Substitutions in a minibinder against Buchnera oligoribonuclease

The site on oligoribonuclease from Buchnera aphidicola subsp. Schizaphis graminum posed a problem of mixed chemistry. Isoleucines and a phenylalanine lay among polar and acidic helical residues, flanked by lysine-rich loops, so a binder had to cover hydrophobic surface without leaving buried polar groups unpaired. All structures and binding effects here were computed, and experiments might show otherwise.

Target sequence: MTINNENLIWIDLEMTGLNSEIHRIIEIATVITDTKLNIISEGPVIAIHQKEEHIVIMDEWNTKIHKKNGLIKRVQKSIYNESKAESKTIFFLKKWVPIQSSPICGNSVYQDRKFLARYMPNLENYFHYRCIDVSTIKELVNRWCPSFKKIKKQNHTALEDIHESIIELNFYKKIFFDTIKYSK

Starting 87-residue minibinder: GYARTFAREMYETAMRKGTNPEFLRKVREAYERYLADPEPDSTDALQGFIRSVMLAGLRLGEFDVITSDDLRRIMAAGRAAAEAERQ

The two are predicted to dock like this:
């Protein structure tokens, strides 16, 4: 398998909250797919160590979720800071996708990109400026096909959330996009 | 109805076309869970089954086992079953 400028980089971050000025990244996962959404390679799943002061500011909801899935313990034990996690992730991406070739792919990736711009600027710059945001397609389906049978979300880890995003988009692709015939 | 027919047709299609033994096992387990659901006609039960099949396909290299043409046929079968029940 070789580098391909049409490969897609899927990313999900887990954070201590939604405000990139005060909250921090605590997990990062990446996955490479081809344009048909088949997984080519899964990147490192990295819990990111954060100072206790950043952990204690999490609201009750985030604290409960991240404790339940074991992420808080992984963060506390992690040897990766933001810079090391960024470098390890970029090293993985370079094997599969040229710099600035892939849009940033995932669910609600605007939020992820804000955190990357602040805390992992080299990784943020690795993506093309555009995005493939599955939540956008979901919002259109909700409005244009309100009785459509959708795939139910149930996951809480970064890698699991990436897989959910990919299967959701693939379902939409098969139902709405693969059936489109280009007429002359 | 719609959900039971959809789930059955999807299950049968995946089992017929899939080749990876672990994929086939996961799909069979998902279908058994679906049939054991207290409300198998519900949208939630069907959505859970579809999710399980799609996730197994993604993880085990069988993502394209259920094609767009298969989904169209499966949806049509579900609609036909639902219409027959109304009559």
């Amino acid at each position: 398998m070789t580098i391909n400028n049409e490969n897609l980089i899927w990313i999900d971050l887990e954070m201590t909250g939604l405000n990139s000025e005060i909250h921090r990244i605590i997990e990062i996962a990446t996955v490479i797919t081809d344009t048909k959404l088949n997984i080519i390679s899964e990147g490192p799943v990295i819990a990111i160590h954060q100072k206790e002061e950043h952990i204690v500011i999490m609201d009750e909801w985030n604290t409960k979720i991240h404790k339940k899935n074991g992420l808080i313990k992984r963060v506390q034990k992690s040897i990766y800071n933001e810079s090391k996690a960024e470098s390890k992730t970029i090293f993985f991406l370079k094997k599969w996708v040229p710099i600035q070739s892939s849009p940033i792919c995932g669910n609600s990736v605007y939020q992820d990109r804000k955190f990357l711009a602040r805390y992992m600027p080299n990784l943020e710059n690795y993506f093309h400026y555009r995005c493939i945001d599955v939540s956008t397609i979901k919002e259109l389906v909700n409005r244009w096909c309100p009785s459509f049978k959708k795939i139910k979300k149930q996951n809480h880890t970064a890698l699991e959330d990436i897989h959910e995003s990919i299967i959701e988009l693939n379902f939409y692709k098969k139902i709405f996009f693969d059936t489109i015939k280009y007429s002359k | 109805g719609y959900a039971r027919t959809f789930a059955r047709e999807m299950y049968e299609t995946a089992m017929r076309k899939g080749t990876n033994p672990e994929f086939l096992r996961k799909v069979r387990e998902a279908y058994e869970r679906y049939l054991a659901d207290p409300e198998p006609d519900s949208t939630d039960a069907l959505q859970g089954f579809i999710r399980s099949v799609m996730l197994a396909g993604l993880r085990l290299g069988e993502f394209d086992v259920i094609t767009s043409d298969d989904l169209r046929r499966i949806m049509a079968a579900g609609r036909a079953a639902a219409e027959a029940e109304r009559q």

Each mutant was made from and compared with the working design, the best one up to that point.

1. Q47N/L55R changed the binder's helix 3, where Gln47 grazed target Lys149 and Lys150, and Leu55 rested on target Ile167. With this pair, predicted binding weakened sharply. No reliable pose emerged. A charge against Ile167 may have been costly, but the two substitutions were not separated.

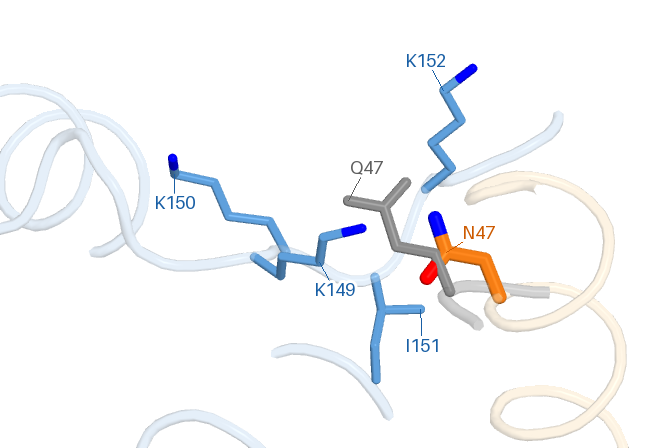
Q47N near target Lys149, Lys150, Ile151 and Lys152, with the old side chain gray, the new one orange and target residues blue. The close-ups each come from a single predicted structure, whose polar contacts are dashed; some don't hold up in repeat predictions, and the text doesn't count them.

2. M54I replaced a helix 3 methionine lying across target Ile167, Asn170 and Phe171. According to the prediction, this mutant bound worse than the working design. It could not be placed with confidence; perhaps a β-branched side chain fitted this helical position poorly.

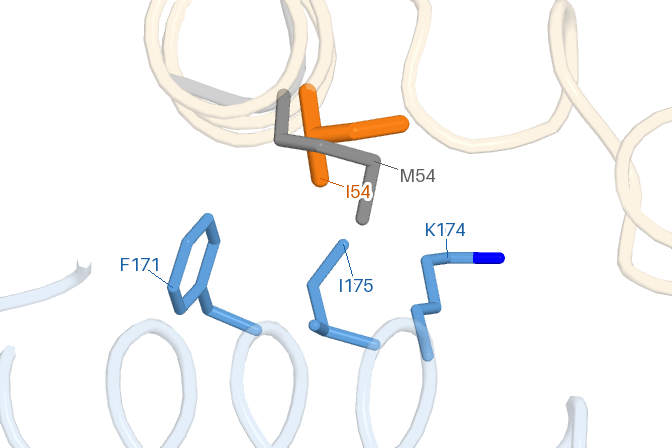
M54I with target Phe171, Lys174 and Ile175, the old binder overlaid on the new pose.

3. F63N altered a binder loop residue that touched target Leu37, Ile166, Ile167 and Asn170, and whose backbone hydrogen-bonded to Lys174. With asparagine in place, the binder was expected to bind far better, and this became the working design. Asn63 kept the backbone bond and added a hydrogen bond to target Asn170, while binder Leu58 reached target Leu37 and paired backbones with Ile39. Removing the ring probably let this segment settle against the target.

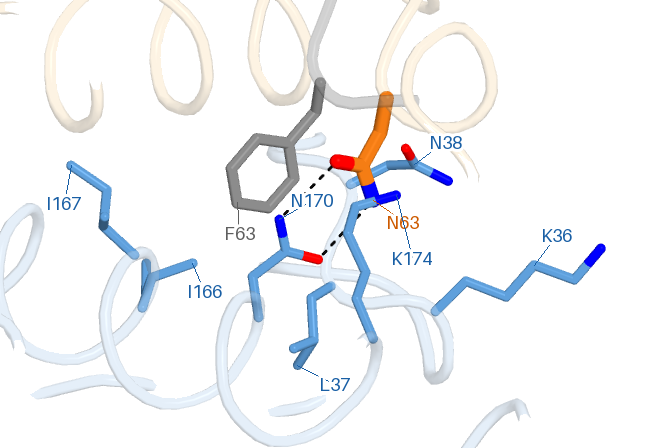
F63N among target Leu37, Ile166, Ile167, Asn170 and Lys174.

4. Q47I/S68Y replaced Gln47, now hydrogen-bonded to the backbone of target Lys150, and helix 4's Ser68, which lay against target Lys174. With both changes, modelled binding fell steeply. Ile47 touched target Lys149 without the hydrogen bond, Tyr68 met target Thr179, and binder Leu71 left target Phe171. The tyrosine may have wedged helix 4 away, though either substitution could have been responsible.

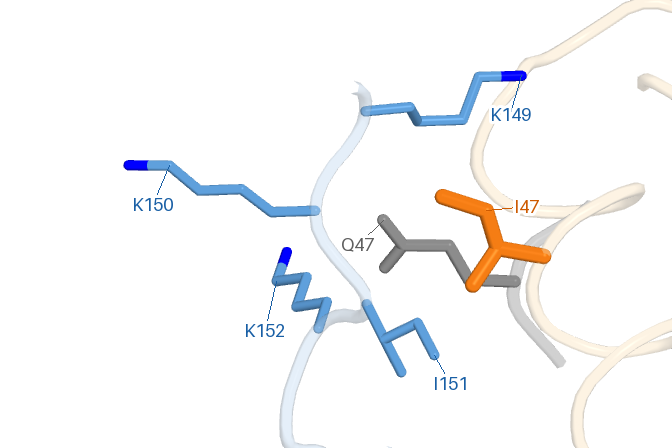
Q47I beside the target loop from Lys149 to Lys152.

5. T43D/R72H changed Thr43 in helix 3, which had no steady partner, and Arg72 in helix 4, which brushed target Thr179. The prediction had this mutant binding better, and both substitutions were kept. His72 lay against target Ile175 and hydrogen-bonded to its backbone, while Asp43 just reached target Lys149 and Lys152. Closer packing and charge attraction could each have helped.

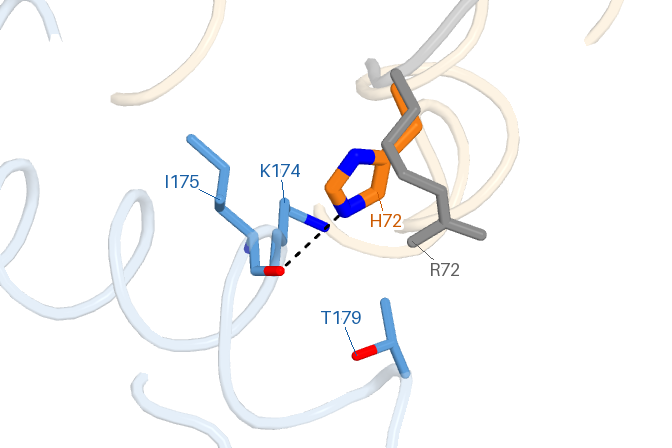
R72H with target Lys174, Ile175 and Thr179.

6. I66Q changed a binder loop residue whose backbone hydrogen-bonded to target Lys174. With glutamine there, expected binding was far worse, and no dependable pose was found. A backbone contact does not explain such a side-chain preference; the isoleucine possibly supported the loop's own shape.

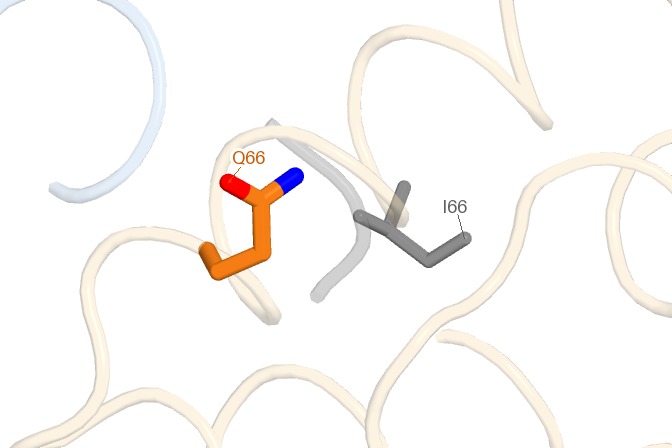
I66Q, with the old binder overlaid on the new pose.

7. M54F/S68D replaced two residues touching target Lys174, with Ser68 also hydrogen-bonded to its backbone. With these substitutions, computed binding weakened greatly. Phe54 covered target Ile167, Phe171 and Lys174. Asp68 formed a salt bridge with target Lys181 but lost the serine's bond and sat against Asp178. Those neighbouring acids may have repelled each other, although the larger ring could also have hurt.

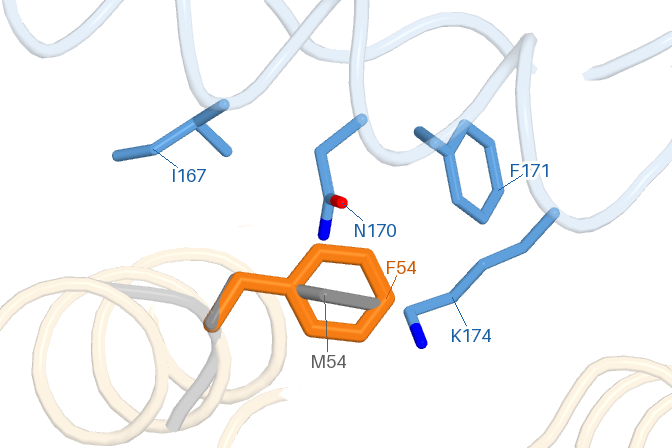
M54F among target Ile167, Asn170, Phe171 and Lys174.

8. R51K exchanged a helix 3 arginine that touched target Ile151 and Gln154 and formed a salt bridge with Glu164. The mutant was predicted to bind better and became the working design. Lys51 kept the bridge and the Ile151 contact, lay along target Ile167 and hydrogen-bonded to the backbone of Lys152. With charge unchanged, the slimmer side chain presumably fitted this particular design better.

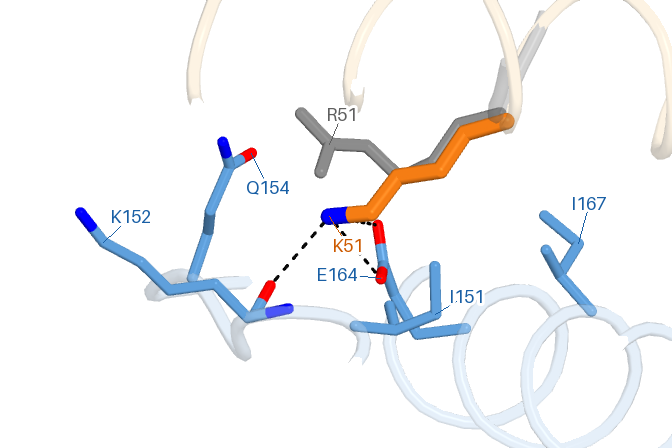
R51K with target Ile151, Lys152, Gln154, Glu164 and Ile167.

9. M54S/H72W changed Met54, then against target Ile167, Phe171 and Lys174, and His72, which held target Ile175. With both in place, expected binding was about the same, and neither was kept. Ser54 touched only Ile167, while Trp72 reproduced the histidine's contacts. Methionine's bulk seemed dispensable, unless the tryptophan offset its loss.

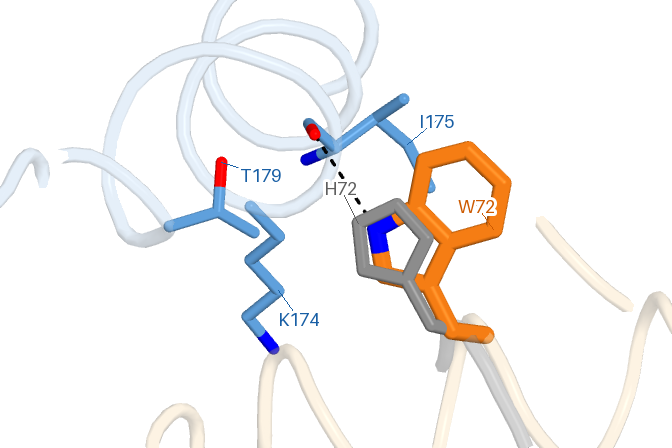
H72W beside target Lys174, Ile175 and Thr179.

10. D44E/S68E lengthened helix 3's Asp44, salt-bridged to target Lys152, and replaced Ser68, which hydrogen-bonded to target Lys174 and touched Asp178. With two glutamates, predicted binding dropped sharply. Glu44 had no steady partner, and Glu68 bridged to target Lys181 while crowding the like-charged Asp178. The lost bonds and the repulsion probably outweighed the gain.

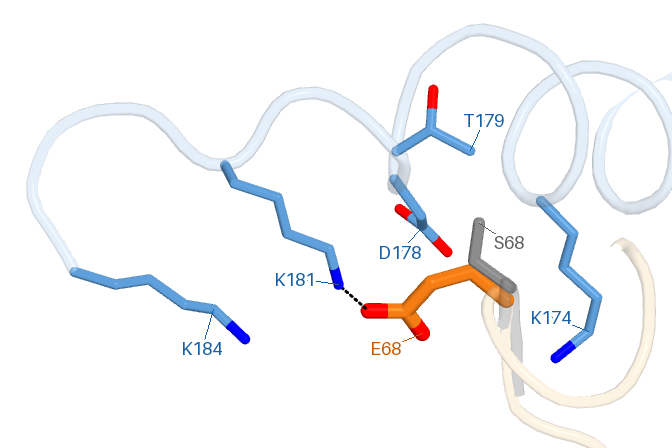
S68E with target Lys174, Asp178, Thr179 and Lys181.

11. S68Y/L71I changed the same serine together with helix 4's Leu71, which sat on target Phe171, Lys174 and Ile175. According to the prediction, this mutant bound far worse. Ile71 retained those partners, whereas Tyr68 shifted to target Ile175, Asp178 and Thr179 and lost the backbone bond. That suggested a need for serine at 68, though this position was never changed alone.

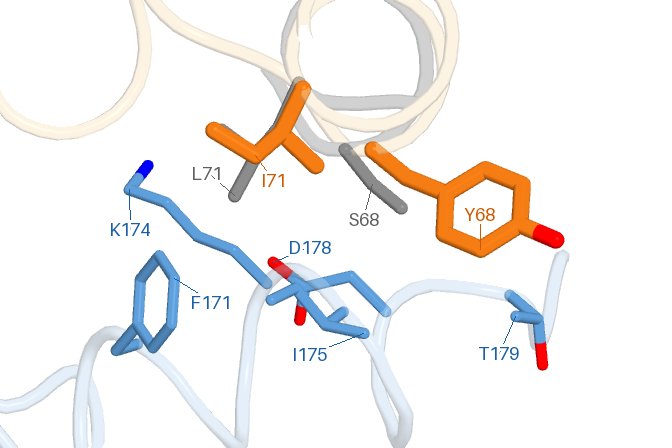
S68Y/L71I with target Phe171, Lys174, Ile175, Asp178 and Thr179.

12. R59K/E62L replaced Arg59 in helix 3, salt-bridged to target Glu42, and the loop's Glu62, which had no steady contact. With this pair, modelled binding improved, and both were carried forward. Lys59 kept the bridge, the backbones of Leu62 and Asn63 hydrogen-bonded to target Asn38, and binder Asn63 and Asp64 engaged target Lys36. The gain probably reflected a better-seated loop, since the leucine side chain found no packing partner.

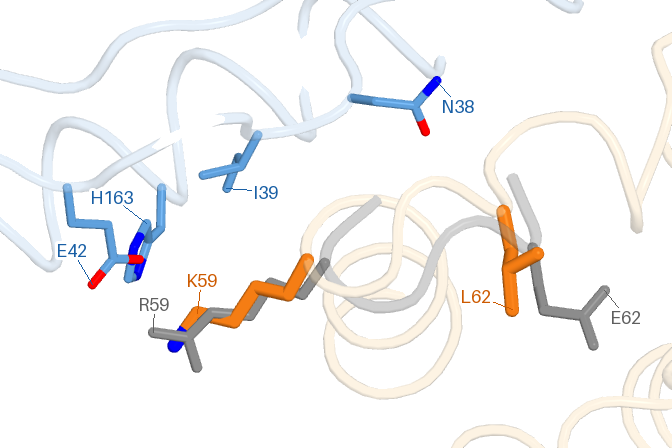
R59K/E62L near target Asn38, Ile39, Glu42 and His163.

13. Q47S/K51D changed Gln47, hydrogen-bonded to the target backbone at Lys150 and Lys152, and Lys51, still bridged to target Glu164. The mutant was predicted to bind much like the working design and was set aside. Ser47 only grazed the target loop, while Asp51 paired with target Lys150 and stayed on Ile167. The new salt bridge may have compensated for the losses.

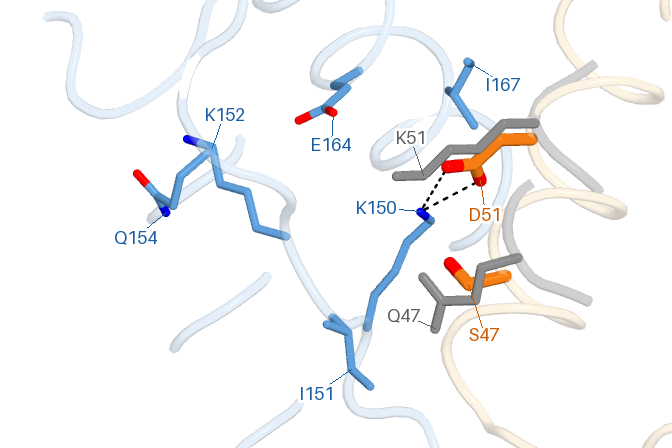
Q47S/K51D with target Lys150, Ile151, Lys152, Glu164 and Ile167.

14. K51R restored arginine where lysine contacted target Ile151, Lys152, Glu164 and Ile167. With it in place, expected binding was essentially unchanged, so lysine stayed. Arg51 kept all these partners except Glu164. Lysine's earlier advantage apparently depended on the surrounding design.

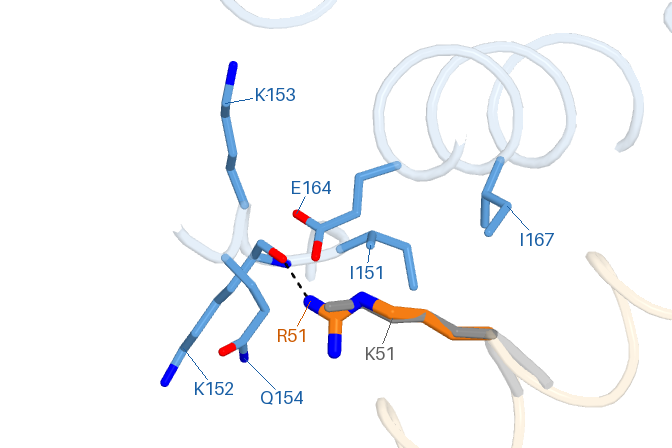
K51R among target Ile151, Lys152, Glu164 and Ile167.

15. Q47F/I66D replaced Gln47, which held the target loop around Ile151, and Ile66, linked through its backbone to target Lys174. With both, computed binding weakened severely, leaving no trustworthy pose. This echoed I66Q and suggested that position 66 disfavored polar side chains, although Phe47 may have contributed.

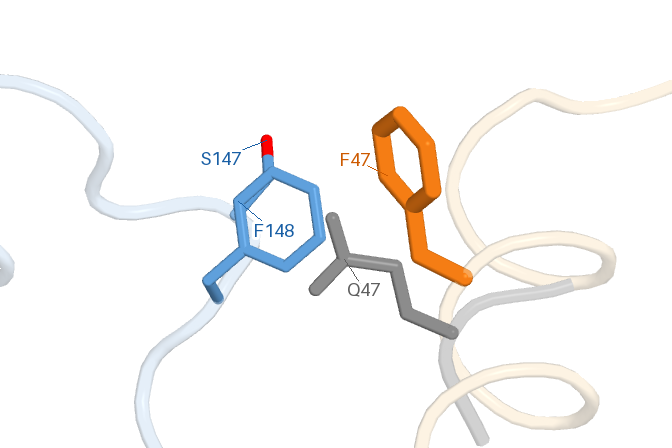
Q47F with target Ser147 and Phe148, the old binder overlaid on the new pose.

16. K51E reversed the charge of the lysine paired with target Glu164. By the prediction, the mutant bound about as well as the working design, which was retained. Glu51 still lay on target Ile167, despite the nearby Glu164. Charge at 51 therefore seemed to matter little.

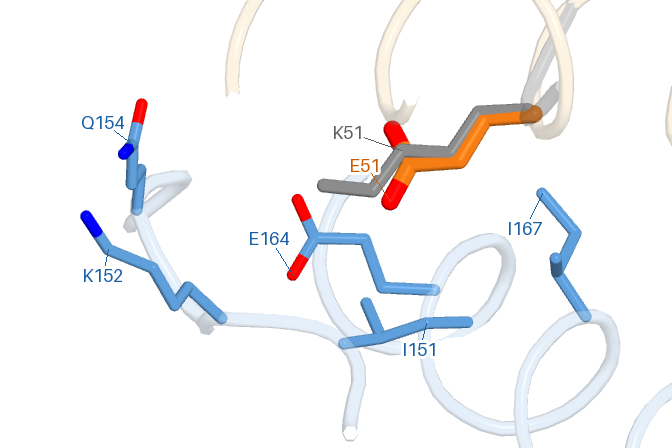
K51E with target Ile151, Lys152, Glu164 and Ile167.

17. L55F enlarged a leucine resting on target His163 and Ile167. With phenylalanine there, the binder was expected to bind about equally, and leucine stayed. Phe55 kept both partners and reached target Ile39, which binder Leu58 relinquished, so the ring seemingly just redistributed the packing.

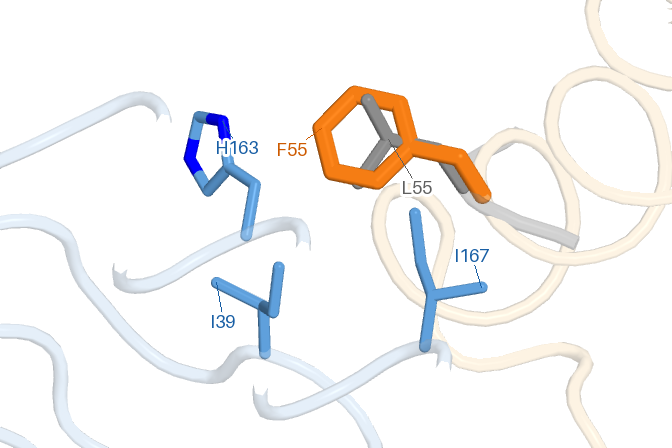
L55F beside target Ile39, His163 and Ile167.

18. K59G removed the side chain salt-bridged to target Glu42. With glycine, predicted binding weakened. Gly59 made no steady contact, and both the missing bridge and glycine's low helix propensity were plausible causes.

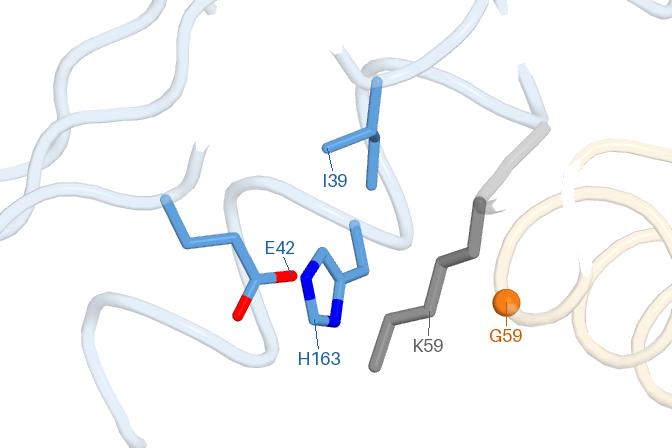
K59G with target Ile39, Glu42 and His163.

19. N63Y/L71D replaced Asn63, hydrogen-bonded to target Lys36, Asn38, Asn170 and Lys174, and Leu71, seated on target Phe171, Lys174 and Ile175. The prediction had this mutant binding far worse, and its placement was uncertain. Returning a ring to the loop or putting a carboxylate on hydrophobic surface could each have done the damage.

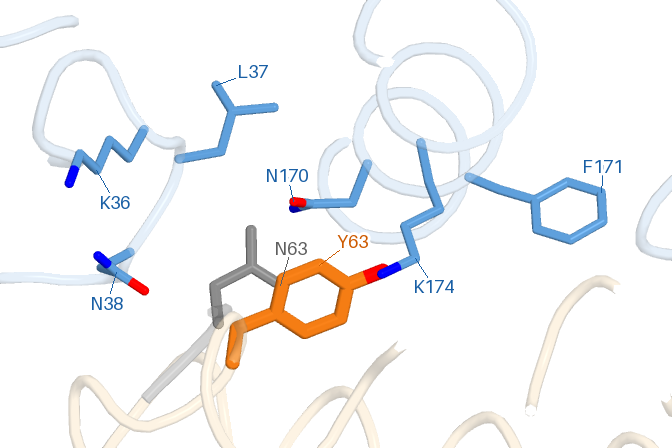
N63Y with target Lys36, Leu37, Asn38, Asn170, Phe171 and Lys174.

The best design overall was mutant 12, which carried T43D/R51K/R59K/E62L/F63N/R72H. It was predicted to bind far better than the start, with a confidently modelled interface.

Final sequence: GYARTFAREMYETAMRKGTNPEFLRKVREAYERYLADPEPDSDDALQGFIKSVMLAGLKLGLNDVITSDDLHRIMAAGRAAAEAERQ

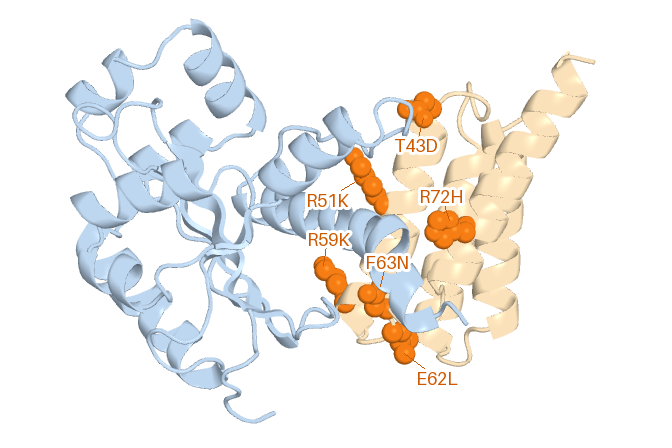
The final complex, with the target pale blue, the binder pale orange and side chains that differ from the start as orange spheres.

The predictions favored a hydrophobic centre, with binder Met54, Leu55 and Leu58 around target Ile167, and binder Leu71 and Met75 over the patch formed by target Phe171 and Ile175. Position 55 accepted leucine or phenylalanine, while 54 disfavored isoleucine. In the binder loop, the clearest preferences were a compact, hydrogen-bonding asparagine at 63 and isoleucine at 66. On helix 4, Ser68 and a hydrogen-bonding ring at 72 suited the target backbone at Lys174 and Ile175.

At the rim, the favored design set a base at 59 against target Glu42 and acids at 43 and 44 against target Lys149 and Lys152, while 51 tolerated either charge. The predictions argued against aromatics at 63, polar residues at 66 and glycine at 59. Less certainly, because these came only in pairs, they also argued against bulky or acidic residues at 68 and charges at 55 or 71.